A binder for this site must cover exposed nonpolar side chains while accommodating the acidic groups beside them. Burying hydrocarbon is generally favorable, but taking water away from a carboxylate is costly unless a polar partner replaces it. The target is a hydrogenase maturation protease from Acidiferrobacter, and the binder is a 64-residue miniprotein that meets it with two helices. All structures and binding effects described here are computed, and none is measured.

Target sequence: MESDAAEVDARSRPAEGRVVVLGLGNILQKDDGVGIHALRWLGADQGLAQTAHFVDGGTASFTLLETIESTESLIVLDAVVFDGRAGDVRVFEGADMDRLLSRRQAGSVHEVSLSEVLDMARLCDGLPVRRALIGVRPGEVSWGDTLSAPAHAALPRVGAEVRRLLRGWCNGSV

Starting binder: MERVRELYEELEEAFRLFRELLRQAKENGEASPEDAEELRSLFRELKSLDEEYTEEVERLRRRQ

Predicted structure:
Amino acid sequence: MESDAAEVDARSRPAEGRVVVLGLGNILQKDDGVGIHALRWLGADQGLAQTAHFVDGGTASFTLLETIESTESLIVLDAVVFDGRAGDVRVFEGADMDRLLSRRQAGSVHEVSLSEVLDMARLCDGLPVRRALIGVRPGEVSWGDTLSAPAHAALPRVGAEVRRLLRGWCNGSV
Amino acid sequence: MERVRELYEELEEAFRLFRELLRQAKENGEASPEDAEELRSLFRELKSLDEEYTEEVERLRRRQ
């Protein structure tokens, strides 16, 4: 049945082998909130809620380290600017994710960035061995609490990518 | 003049120290056990200061 051995301390940790899906962004800045909108949209799916832990990371960067180090498998949902059109979706896995984040600007004077948290996790032996960022190309980043039409239309594709990663990282079981 | 300004300055200095140590460890490609512990200690301090700063700012806003 399961390939994983039974764990004695299941209660003291997130379910072993479970993926953490972390949504990031500012929901008051239209498409900059797409990671959190996607998280919320996916969280309504009962099948996914039983296979992954959905965490709203907001902009509260200091809690990110504990969340990231709590799992061996991490999916980050966020707005990412890359060549393409608004609503395009790209997946950056493992080292590709690390390279993408190392090119982004460091956090503000008073906020730690995801890149800094991941760097610290790596240096302190806490980096998830399986990690990916699913990026949505933003169309509109301005005051507002709703996604642009292209960003909203991207949510099913984000969901498909999450499901694909979940299947791939849990493969070999049955 | 106020506790908020003191916390802001402490937070700024703690961030400077954290980022400098992080940068040095990245250049070396690894962190010694001592450096890793110092990074974790600085991160805990940052978190504590940020929480205190945020609470104090909110306290002042509610008194408005």

The target presents F62, L65, M120, L123 and C124 on helices, flanked by acidic E69, E116 and D119, along with a loop that includes V109 through V112. Each design makes replacements in the incumbent, the best binder so far, and is compared with it.

The first design is F15→A + K26→R + R40→S. In the starting binder, F15 lies against target F62 and V109 through V112, K26 pairs with target D119, and R40 pairs with target E69 while touching M120 and C124. The result is far less likely to bind, by the model, and is discarded. No reliable pose emerges. Losing a large ring and a salt bridge could explain this, but the replacements cannot be judged separately.

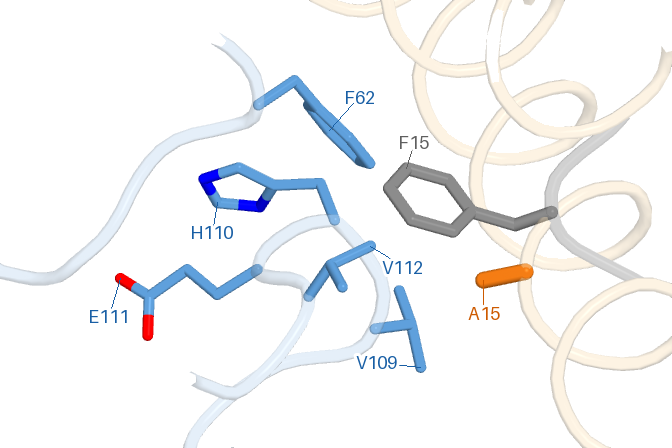
F15→A is shown with target F62 and V109 through V112, with the old side chain gray, the new one orange and target residues blue. In every panel, a dashed line is a polar contact in that particular model; the text follows the consensus of the predictions, so the two can differ.

Next comes Y8→N + A36→L + D50→Y. Binder Y8 hydrogen-bonds to target H110, A36 grazes target C124, and D50 rests on target F62. The design ranks about the same, so the incumbent stays. N8 keeps the hydrogen bond, L36 reaches target L123, and Y50 covers target A60 and F62. Binder K47 gains target T63 while A31 loses L123, so gains and losses may cancel.

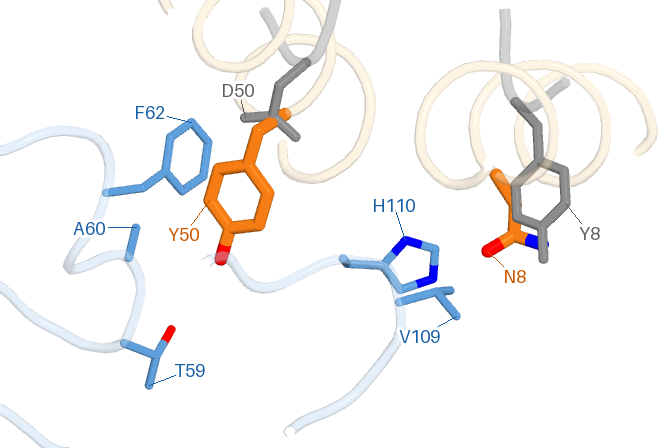
D50→Y and Y8→N appear with target A60, F62 and H110.

Y53→W enlarges a second-helix residue that has no steady target contact. Predicted binding is essentially unchanged, and tyrosine stays. The tryptophan reaches target H110, but that contact apparently adds little.

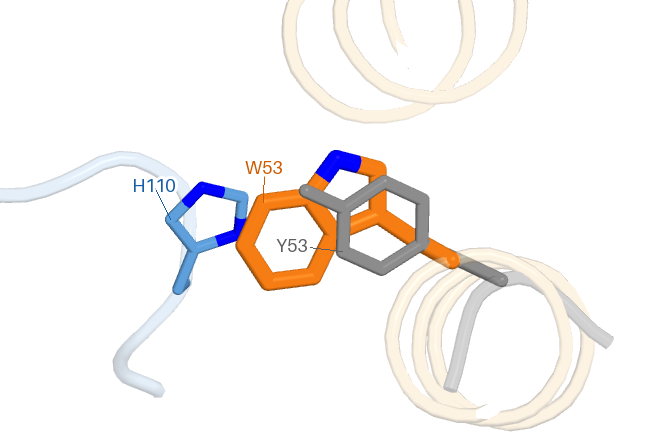
Y53→W is drawn beside target H110.

E30→F alters the binder's connecting loop, where glutamate only brushes target L123. This design is about as likely to bind, by the model, and is set aside. The ring settles on L123 while binder A31 loses it, perhaps just trading one contact for another.

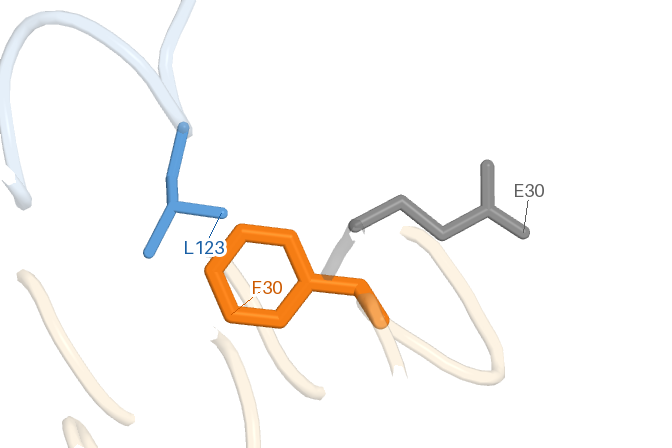
E30→F is shown near target L123, with the old binder overlaid on the new pose.

A25→L enlarges a first-helix side chain that already touches target L123. The design is a better predicted binder and becomes the incumbent. L25 keeps the contact, and binder L39 now meets L123 too. The larger side chain probably helps enclose the target's leucine in a nonpolar cluster.

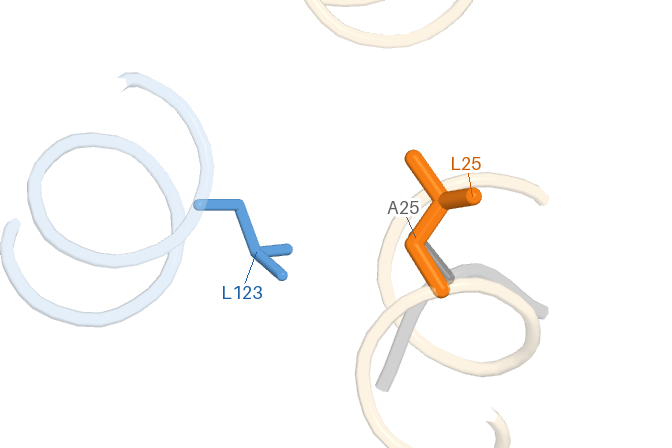
A25→L appears with target L123.

L39→K + R40→N + F43→R changes the second helix. Binder L39 touches target M120 and L123, R40 links target E69 to the M120 and C124 patch, and F43 covers target F62, L65 and M120. The design ranks far worse and is dropped. The model cannot place it with confidence. Putting charges against nonpolar surface while removing a salt bridge is a plausible cause, though no single replacement can be blamed.

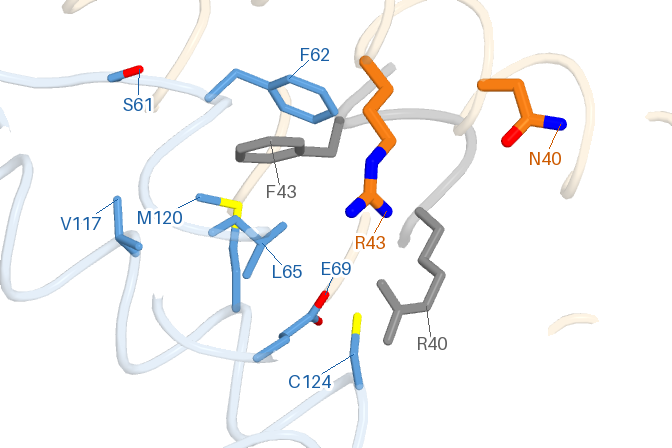
F43→R and R40→N are drawn with target F62, L65, E69, M120 and C124.

E13→D shortens a binder side chain that makes no lasting contact. The ranking hardly moves, and glutamate stays. Aspartate also remains clear of the target, and a new contact between binder L39 and target C124 brings no evident benefit.

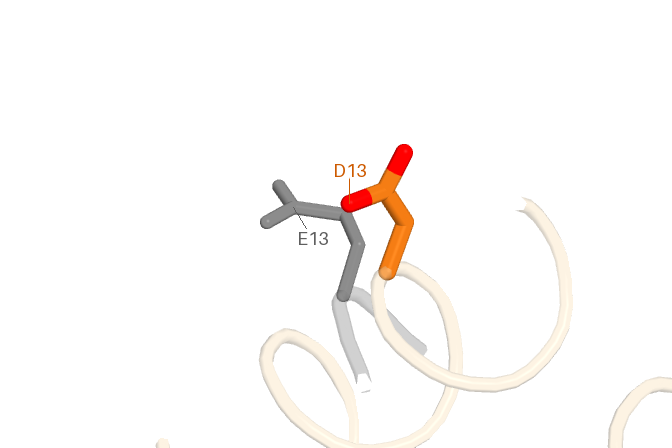
E13→D is shown with no target residue near enough to draw.

D50→M replaces the carboxylate resting on target F62 with a flexible, nonpolar chain. The design is an equivalent predicted binder and is not kept. Methionine touches target F62 and H110, suggesting, as the tyrosine design did, that extra coverage here matters little.

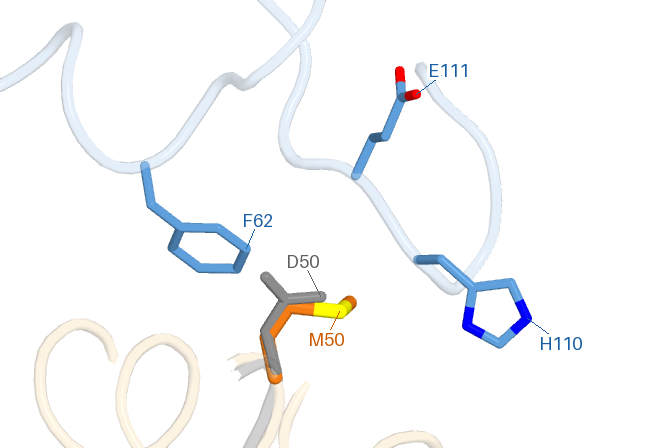
D50→M appears with target F62, H110 and E111.

E12→L removes the charge from a first-helix residue lying against target V109. The result is expected to be a weaker binder, so glutamate remains. Leucine still touches V109, and binder F43 gains target V112. These contacts do not explain the decline.

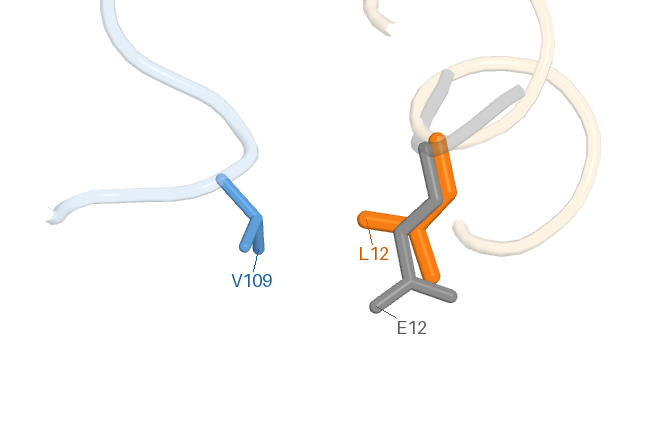
E12→L is drawn beside target V109.

Y8→S removes a ring that, in the incumbent, only skims target H110. This design ranks better and takes over, carrying L25 with it. Serine also just skims H110, so the contacts offer no clear reason. The earlier asparagine came with other replacements and cannot settle whether smaller size is what helps.

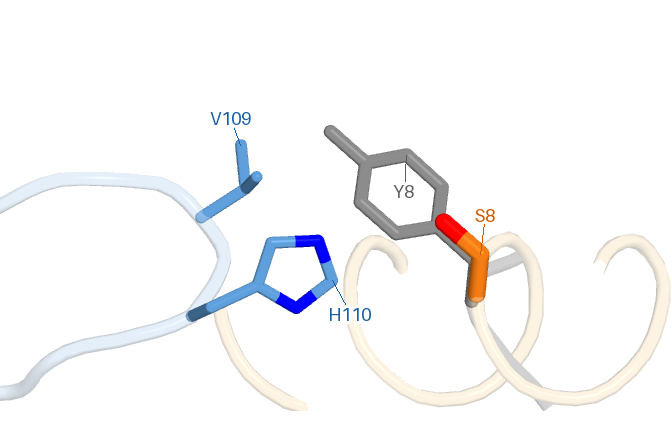
Y8→S is shown with target V109 and H110.

E12→A trims the binder's glutamate against target V109 to a methyl group. Predicted binding stays about level, and the incumbent stands. Alanine hardly reaches V109, so both that contact and the charge appear dispensable. Leucine's poorer showing may therefore reflect its shape.

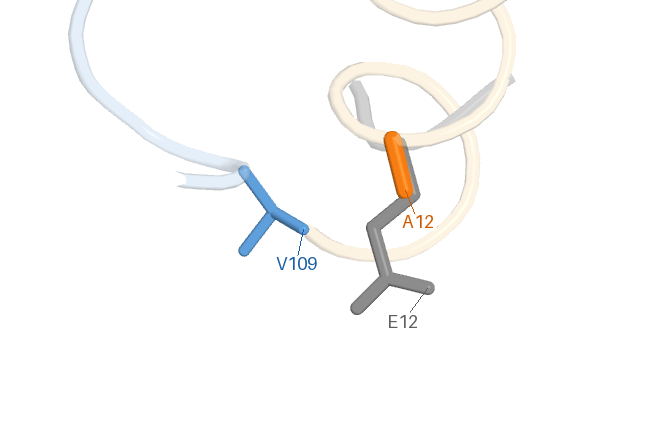
E12→A appears beside target V109.

R40→V alters the binder arginine that pairs with target E69 and lies along M120 and C124. The design is expected to be a much weaker binder and is rejected. Valine retains only M120, and binder L22 loses its own contact with that methionine. Arginine probably suits this boundary because its long chain covers nonpolar surface while its charged tip reaches the acid. Its loss may also have contributed to the outcomes of the serine and asparagine designs.

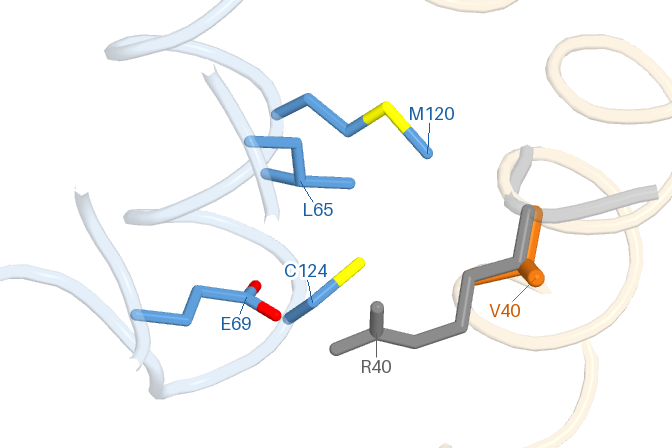
R40→V is drawn with target L65, E69, M120 and C124.

F18→W + E27→A + K47→F involves both helices. Binder F18 touches target M120, E27 has no steady partner, and K47 lies on target F62. The combination is more likely to bind, by the model, and all three replacements enter the incumbent. W18 spans target V112, E116 and M120, F47 covers target F62 and T63, and A27 stays out of contact. Broader aromatic packing is a likely reason, but the individual contributions are unresolved.

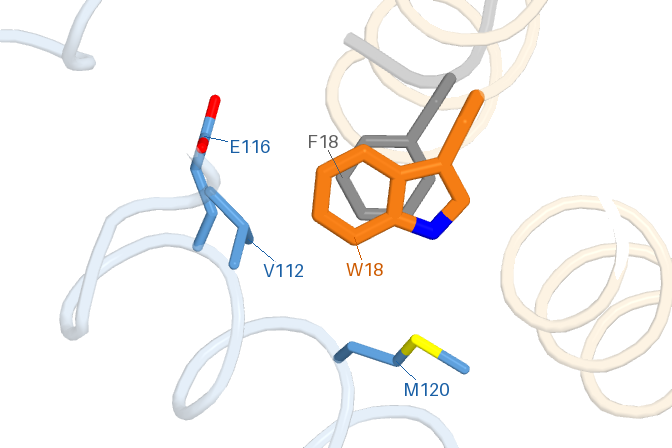
F18→W is shown with target V112, E116 and M120.

D50→S puts a small, neutral side chain in place of the aspartate on target F62. The design ranks level with the incumbent and is not adopted. Serine keeps the contact, reinforcing the impression that this position is permissive.

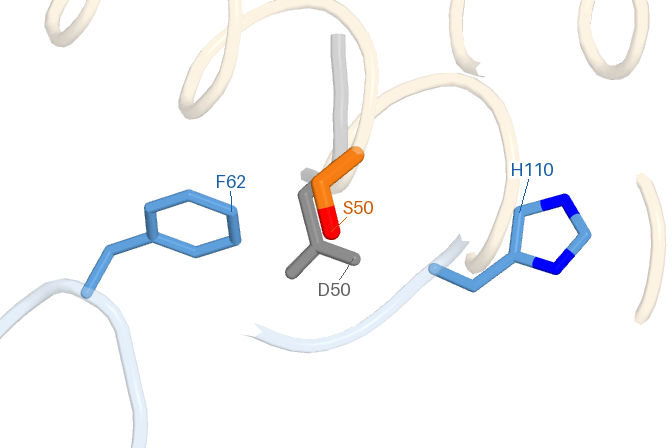
D50→S appears with target F62 and H110.

Y53→W is now tried in the current incumbent, whose tyrosine still lacks a steady contact. The design is neither a better nor a poorer predicted binder, and tyrosine stays. This time tryptophan makes no lasting contact, and binder L11 loses target H110. Both contacts with that histidine seem to count for little.

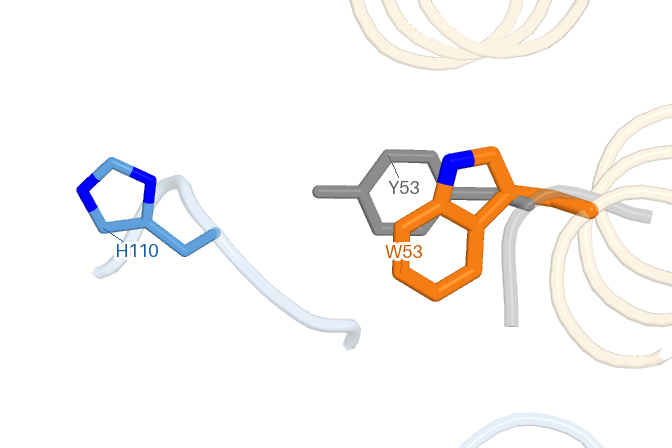
Y53→W is drawn near target H110.

L39→V shortens a binder residue that now touches target M120, L123 and C124. The design is a poorer predicted binder, and leucine is retained. Valine reaches only M120, probably leaving the nonpolar cluster incompletely filled. Together with the lysine design, this suggests a need for both reach and nonpolar character.

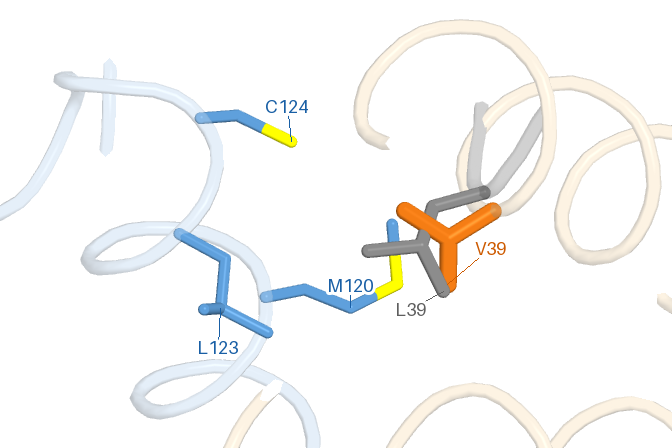
L39→V is shown with target M120, L123 and C124.

The best design overall carries Y8→S + F18→W + A25→L + E27→A + K47→F. It ranks far better than the starting binder, and its interface is predicted with confidence.

Final binder: MERVRELSEELEEAFRLWRELLRQLKANGEASPEDAEELRSLFRELFSLDEEYTEEVERLRRRQ

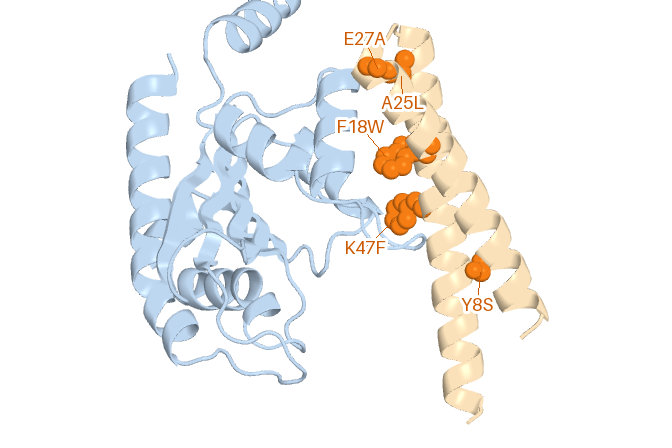
The whole final complex is shown with the target pale blue, the binder pale orange and side chains that differ from the start as orange spheres.

The predictions favor continuous nonpolar cover over the target's helices, with charged partners at its edges. The clearest evidence supports leucines at binder positions 25 and 39, around target L123, and arginine at 40, reaching across target M120 and C124 to E69. The preferred design also places aromatic rings at 15, 18, 43 and 47, covering target F62, V112 and M120, although these were changed only in groups. Binder R19 and K26 pair with target E116 and D119, and L22 packs against both acids and M120, but their separate contributions are untested.

At the margins, the predictions prefer serine to tyrosine at binder position 8 and give no reward for extra bulk at 30, 50 or 53. They argue against leucine at 12, shortening 39 or 40, and combinations that strip aromatic cover from the core or put charges into it.